Antibody variants against the ribosomal silencing factor RsfS

The starting design is an antibody Fv that sits against RsfS from Dictyoglomus, chiefly through CDR-H3 of its heavy chain (HC) and CDR-L1 of its light chain (LC). All structures and binding changes here are computed, and none has been checked by measurement.

Target sequence: MNFLESKEKALRIARIVLEKKAENVIIIDVSQIPGLTDYLVICTGLTNTQRKAIQRSVEEEMEKLGFTPRGIEGREGTGWTLLDYYDLIVHIFSPRAREFYDLESLYENVPKITEF

Starting design: VH: EVQLVESGGGLVQPGGSLRLSCAASGFIFSFFGMNWVRQAPGKGLEWVGEIRKKNKKYTTHYAESVKGRFTISRDDSKNSLYLQMNSLKTEDTAVYYCARFVRPRLLALVLGVNDDPWGQGTTVTVSS VL: DIVMTQTPLSLSVTPGQPASISCKSSQSLLNEFEINYLNWVLQKPGQSPQRLIYEASYRLSGVPDRFSGSGSGTDFTLKISRVEAEDVGVYYCMQSFSPSTFGQGTKLEIK

Predicted starting complex, target first:
């Protein structure tokens, strides 16, 4: 079924990445900010292997739900992988890359969801 | 459309001061660092300095040739970038460009950057 | 400051032929995330500069695929597989650590 609400997709993906032991999982509602998307799911994986596993699990869940990504970006070793699903973007960071890029501070006054 | 428009150039005597402005439109200005680049007549491009975005605390960096004489500032509420130039020298004669450079590619993608805007330039002439 | 050295400083090319520009930096431009902070910038006659390539090899939107960048660390190359009349201008490599620096520029002309 391709008619899942954007927030529900974000909640599902947050649960999937948690099952893969991702750390510091947050959802940011950016629907009121002009931009490319409505929700961000941001998480941390400690190792390249874990980040790949997180990515695969997100891709598998979204495929089951009938959603195809607009794009997938980020090379292994860079510490930042981006999965773009139009109304939802998933960010998978290494701890160091997450601290360095500090994407979250662009949205410090925007509602976050941390329980799911 | 994304646009940058410089203004404030002109003729000034050595030792004088001048303030350049850069008006931005078509993007969320506070999400981006901004740069000044200059080009002396018949010469190549020279980076002048930068001011980082709000979430990087507006930190500035300068080329050694202008450090201590030039100050970069911004006003995000007015979508404006500024270059205050003091103690001007004849070697500061140039066309001054403002530009938006997003360094890592993934950040450019996140922010929806399709290109790097540059202004049309404003001319500063330092002459007696 | 990181010194950027371009070769050649001038190229004269028959339309349809390839062109290649080399850029060397005095320090590695590879950061801790394996990203090269190397850019290629073009200034066409009478126009403002425009960035063509960032991270050594990625084209910005709207840049034709005949432009390709390669290299890592200290040695970088810009190639134009088939030069067209619209490609005339001055090409700069630029490192984007702070403080940033440009190479001297390479003037591309059509024979």

Numbering runs sequentially along each chain and follows no antibody scheme. In CDR-H3, HC Leu106, Leu107 and Val110 gather around target Trp80 on a strand, while HC Arg105 forms a salt bridge with target Glu73. LC Phe33 lies against the target's helical residues Arg96, Ala97, Phe100 and Tyr101, and HC Phe31 and Asn55 meet the helical stretch around target Leu106. Each mutant is built on and compared with the working design, the best so far.

Is this binder improved by swapping HC Arg105 to Met? Prediction: It appears not; binding worsens. Methionine cannot replace the salt bridge to target Glu73 and finds no steady contact of its own. Giving up the charge pair with nothing in return probably explains the loss.

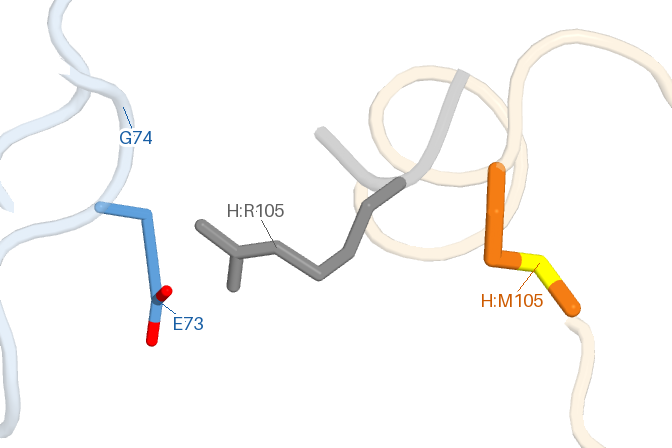
HC Arg105 to Met near target Glu73 and Gly74, with the old side chain gray, the new one orange and target residues blue. Only one of the repeated predictions is pictured each time, with dashes for its possible hydrogen bonds; only those that persist from model to model count as bonds in the text.

Is binding diminished in the mutant with HC Arg105 to Tyr and HC Leu106 to Val? Prediction: Yes, diminished. Tyrosine touches and hydrogen-bonds to target Glu73, but the salt bridge is gone. The shorter valine keeps target Trp80 and trades Glu73 for Tyr101. Either swap could be responsible.

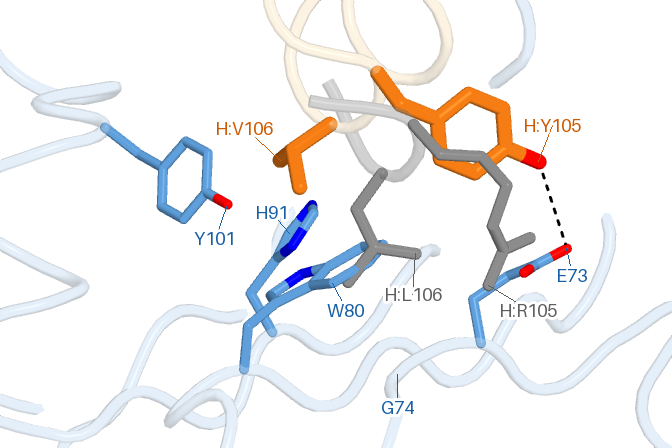
HC Arg105 to Tyr and Leu106 to Val, with target Glu73, Trp80 and Tyr101.

Will the mutant with HC Asn55 to Leu, HC Leu109 to Asp, HC Gly112 to Ser and LC Tyr37 to Met bind worse? Prediction: Yes, far worse. No reliable pose emerges, so its contacts are unknown. HC Leu109 lies against target Glu73 in the working design, and an aspartate there might be repelled, but it is only one of four swaps.

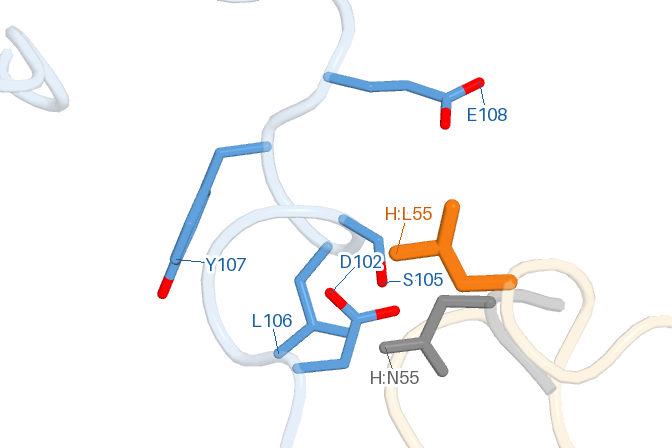
HC Asn55 to Leu, laid onto the earlier design's pose near target Asp102, Ser105 and Leu106.

Does swapping HC Leu106 to Pro improve the binder? Prediction: It appears not; binding weakens. Proline still meets target Trp80 but not Glu73, and LC Phe33 loses touch with target Tyr101. Proline's short reach and constrained backbone may suit this loop poorly.

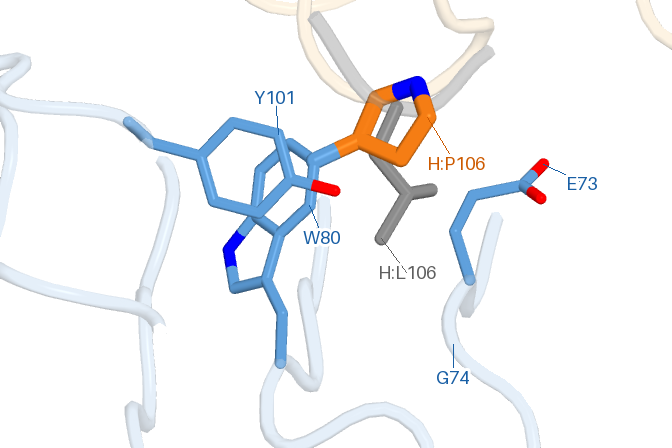
HC Leu106 to Pro, with target Glu73, Trp80 and Tyr101.

Is binding reduced in the HC Leu107 to Gly mutant? Prediction: Yes, reduced. Leucine rests on target Trp80, whereas glycine makes no lasting contact. The likely cost is lost hydrophobic cover over the ring, perhaps with a floppier loop.

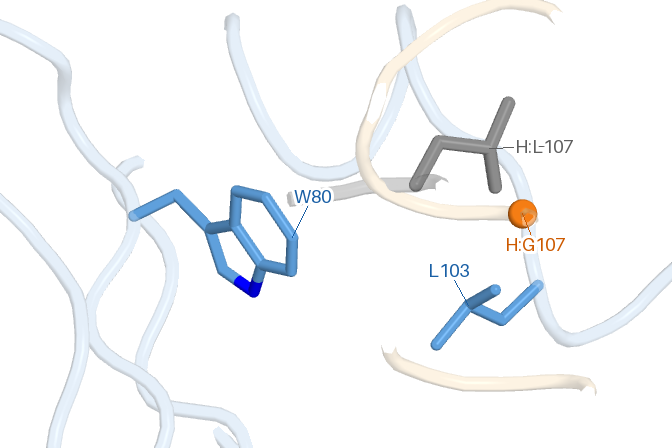
HC Leu107 to Gly, with target Trp80 and Leu103.

Is the HC Asn55 to Leu mutant going to bind worse? Prediction: Yes, worse. This CDR-H2 asparagine hydrogen-bonds to target Ser105 and the backbone of Asp102, and also touches target Leu106. Leucine merely leans on Ser105, which suggests that a bulky nonpolar group is a poor match for this polar spot.

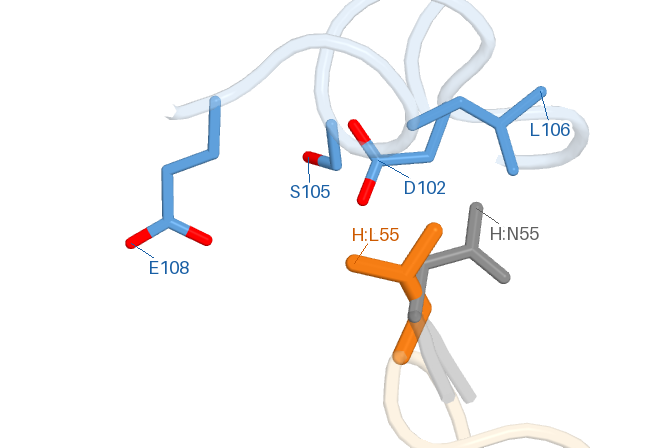
HC Asn55 to Leu, with target Asp102, Ser105 and Leu106.

Is the binder improved by swapping HC Leu107, Val110 and Gly112 all to Tyr, along with LC Ile35 to His? Prediction: It appears not; binding worsens. HC Tyr112 adds hydrogen bonds to the target backbone from Gly35 to Thr37, and LC His35 adds one to target Tyr101. However, HC Tyr107 shifts from target Trp80 to Leu103, and HC Tyr110 loses valine's hold on target Trp80, His91 and Leu103. The new bonds seem unable to repay the lost central packing.

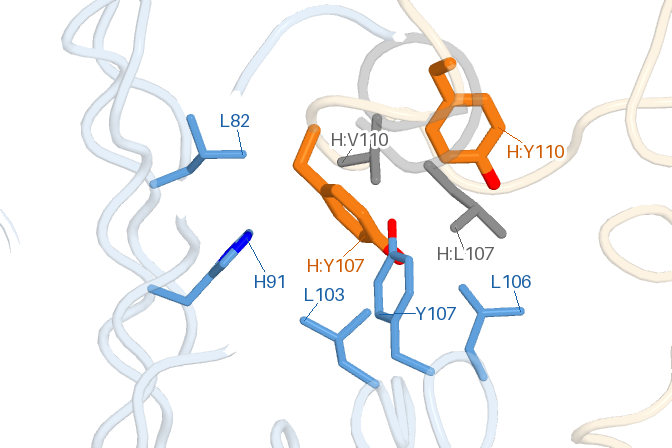
HC Val110 to Tyr and Leu107 to Tyr near target His91 and Leu103, with the old binder laid onto the new pose.

Is binding diminished with HC Leu109 to Arg and HC Gly112 to Val? Prediction: Yes, diminished. Where leucine simply touches target Glu73, arginine forms salt bridges with Glu73 and Asp84, and valine settles against target Gly35 and Leu36. Some contacts elsewhere disappear, including that of HC Val110 with target His91, but the contacts do not clearly explain the result.

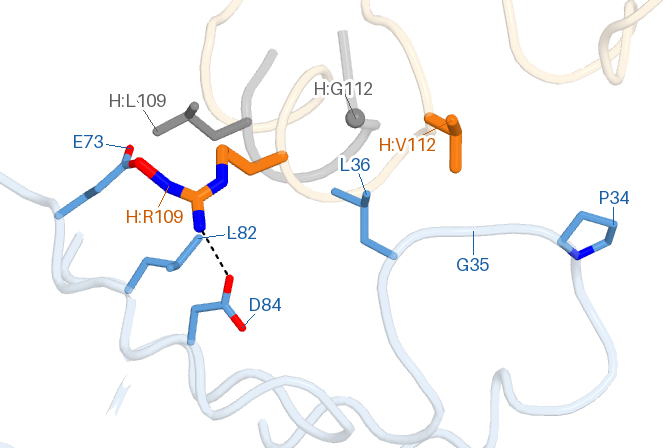
HC Leu109 to Arg and Gly112 to Val, with target Leu36, Glu73 and Asp84.

Will the HC Val110 to Leu mutant bind worse? Prediction: No, better. Leucine keeps target Leu103, exchanges Trp80 and His91 for Leu40 and Tyr107, and makes a backbone hydrogen bond with target Leu36. Nearby, HC Leu106 gains target Phe93 and Tyr101, so the loop may sit more snugly on this hydrophobic surface. This mutant becomes the working design.

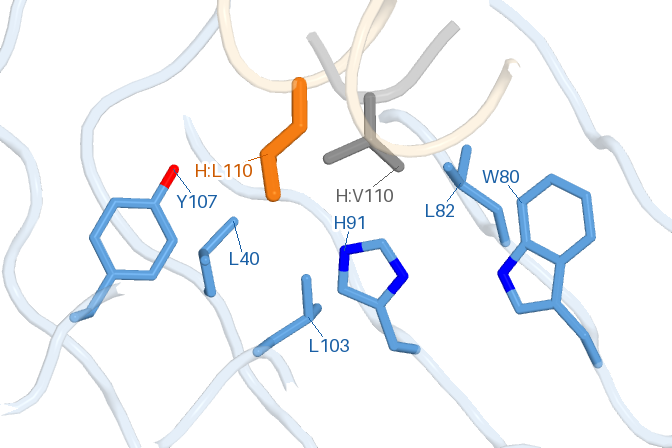
HC Val110 to Leu, with target Leu40, His91, Leu103 and Tyr107.

Do HC Leu109 to Asp and LC Phe33 to Val improve the binder? Prediction: It appears not; binding worsens greatly. The complex cannot be modelled with confidence. Valine removes the ring that lies on target Arg96, Ala97 and Phe100, and aspartate would again bring negative charge near target Glu73. Either might matter.

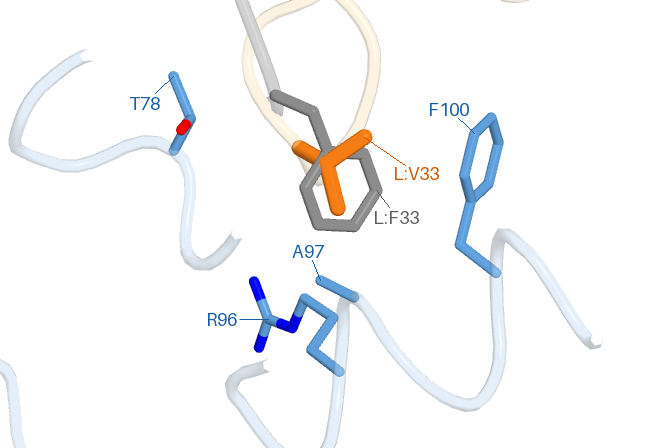
LC Phe33 to Val, with target Arg96, Ala97 and Phe100.

Is binding diminished with HC Phe31 to Trp, HC Asn55 to Glu, HC Arg105 to Tyr and LC Phe33 to Tyr? Prediction: Yes, greatly diminished. These swaps enlarge two rings that rest on target helices, put an acid near target Ser105 and remove the salt bridge to target Glu73. The resulting pose is too uncertain to point to a cause.

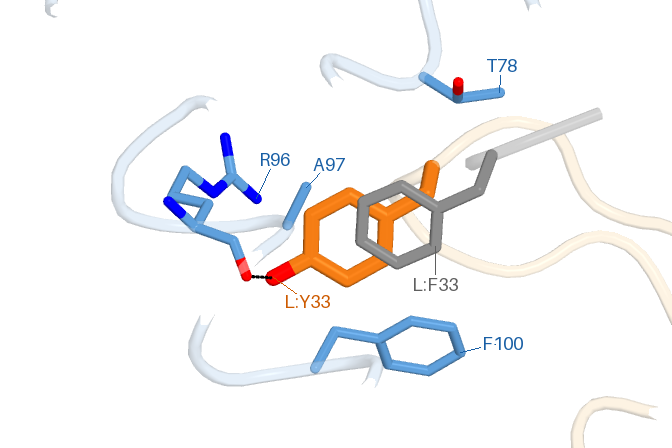
LC Phe33 to Tyr, with target Arg96, Ala97 and Phe100.

Is the mutant with HC Phe31 to Tyr, HC Asn55 to Thr, HC Leu106 to Trp and LC Ile35 to Leu going to bind worse? Prediction: Yes, far worse. Again there is no trustworthy pose. HC Leu106 sits among target Trp80, His91, Phe93 and Tyr101, where tryptophan may be too large, although the other swaps could contribute.

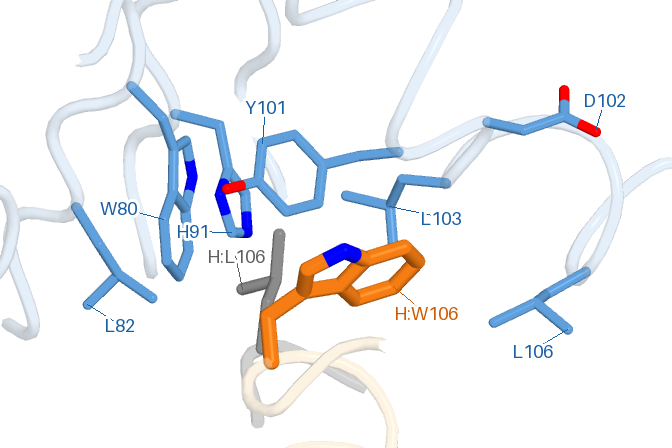
HC Leu106 to Trp, with target Trp80, His91 and Tyr101.

Is the binder improved by HC Asn55 to Ser and HC Leu110 to Thr? Prediction: It appears so, by a wide margin. Threonine gives up target Leu36 and Tyr107 but keeps Leu40 and Leu103, and it both touches and hydrogen-bonds to target His91. Its methyl and hydroxyl groups plausibly suit a histidine in nonpolar surroundings. Serine stays against target Ser105 without asparagine's hydrogen bond. Neither swap is tested alone, and both enter the working design.

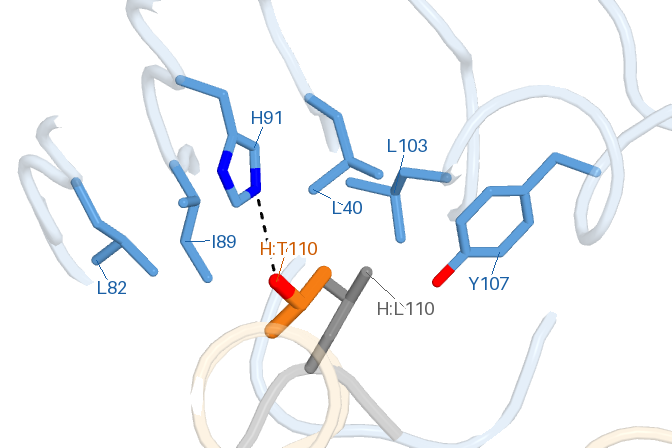
HC Leu110 to Thr, with target Leu40, His91 and Leu103.

Is binding reduced with HC Arg105 to Ser and LC Glu34 to Asp? Prediction: Yes, sharply. Aspartate preserves the salt bridge to target Arg75, but serine loses the one to target Glu73 and makes no steady contact. That resembles the methionine case, though the LC swap may share the blame. HC Phe31 also parts from target Ile33 and Tyr107.

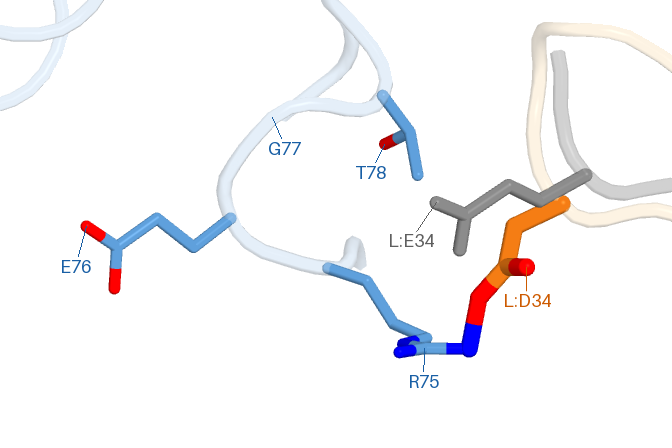
LC Glu34 to Asp, with target Arg75 and Thr78.

Will the mutant with HC Lys53 to Ser, HC Phe101 to Ile, HC Arg103 to Val and HC Arg105 to Val bind worse? Prediction: No, better. HC Val105 trades the salt bridge with target Glu73 for packing against target Trp80, and HC Leu107 gains target Leu103. The other three positions have little or no target contact before or after. New packing may offset the lost charge pair, or the other swaps may help indirectly. All four join the working design.

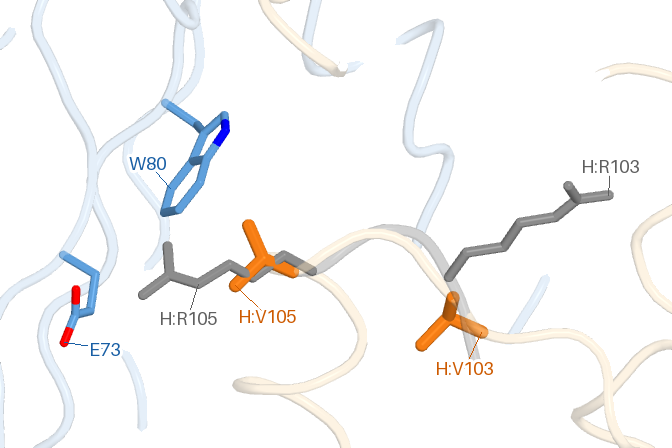
HC Arg105 to Val and Arg103 to Val, with target Glu73 and Trp80.

Is the binder improved by swapping HC Leu106 to Tyr? Prediction: It appears not; binding is much weaker. Tyrosine reaches target Leu103 and hydrogen-bonds to the backbone of target Tyr101, but loses leucine's contacts with His91 and Phe93. HC Pro104, Leu107 and Thr110 also lose packing, as if the larger ring pushes the loop out of place.

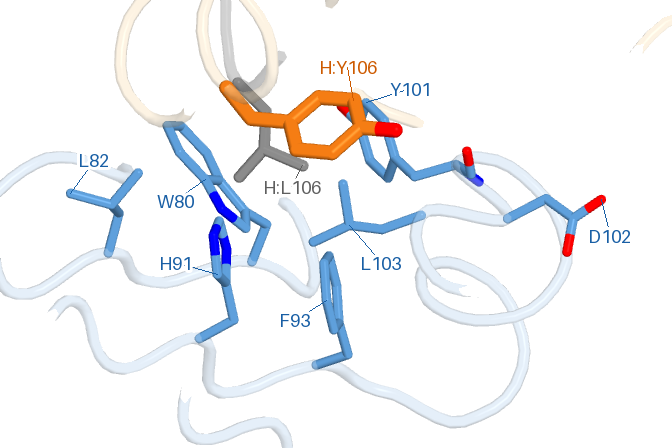
HC Leu106 to Tyr, with target Trp80, His91, Phe93 and Tyr101.

The best design overall carries six HC swaps: Lys53 to Ser, Asn55 to Ser, Phe101 to Ile, Arg103 to Val, Arg105 to Val and Val110 to Thr. Its interface is modelled with confidence, and it is predicted to bind far better than the start.

Final design: VH: EVQLVESGGGLVQPGGSLRLSCAASGFIFSFFGMNWVRQAPGKGLEWVGEIRSKSKKYTTHYAESVKGRFTISRDDSKNSLYLQMNSLKTEDTAVYYCARIVVPVLLALTLGVNDDPWGQGTTVTVSS VL: DIVMTQTPLSLSVTPGQPASISCKSSQSLLNEFEINYLNWVLQKPGQSPQRLIYEASYRLSGVPDRFSGSGSGTDFTLKISRVEAEDVGVYYCMQSFSPSTFGQGTKLEIK

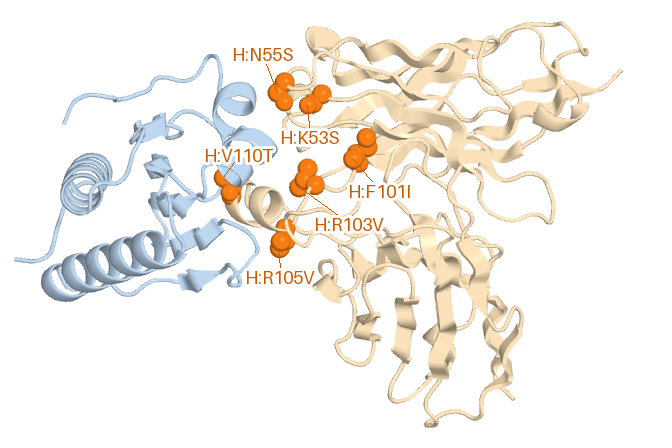
The whole final complex, with the target pale blue, the binder pale orange and side chains that differ from the start as orange spheres.

Against this target, the predictions favor a CDR-H3 with moderately sized aliphatic side chains: HC Val105 on target Trp80, HC Leu106 among target Trp80, His91, Phe93 and Tyr101, and HC Leu107 on target Leu103. At HC 110, leucine is preferred to valine, and threonine bonded to target His91 does better still when paired with a small polar serine at HC 55. Around this core, the best design keeps the rings of HC Phe31 and LC Phe33 on the target's helices, and the acids LC Glu32 and Glu34 opposite target Arg96 and Arg75.

The predictions disfavor proline or a large ring at HC 106, glycine at HC 107 and leucine at HC 55. Charged residues at HC 109 and tyrosine at HC 110 are also suspect, though seen only alongside other swaps. HC 105 appears to need either its salt bridge to target Glu73 or packing on target Trp80. Extra hydrogen bonds and salt bridges do not seem worth having when they disturb the central packing.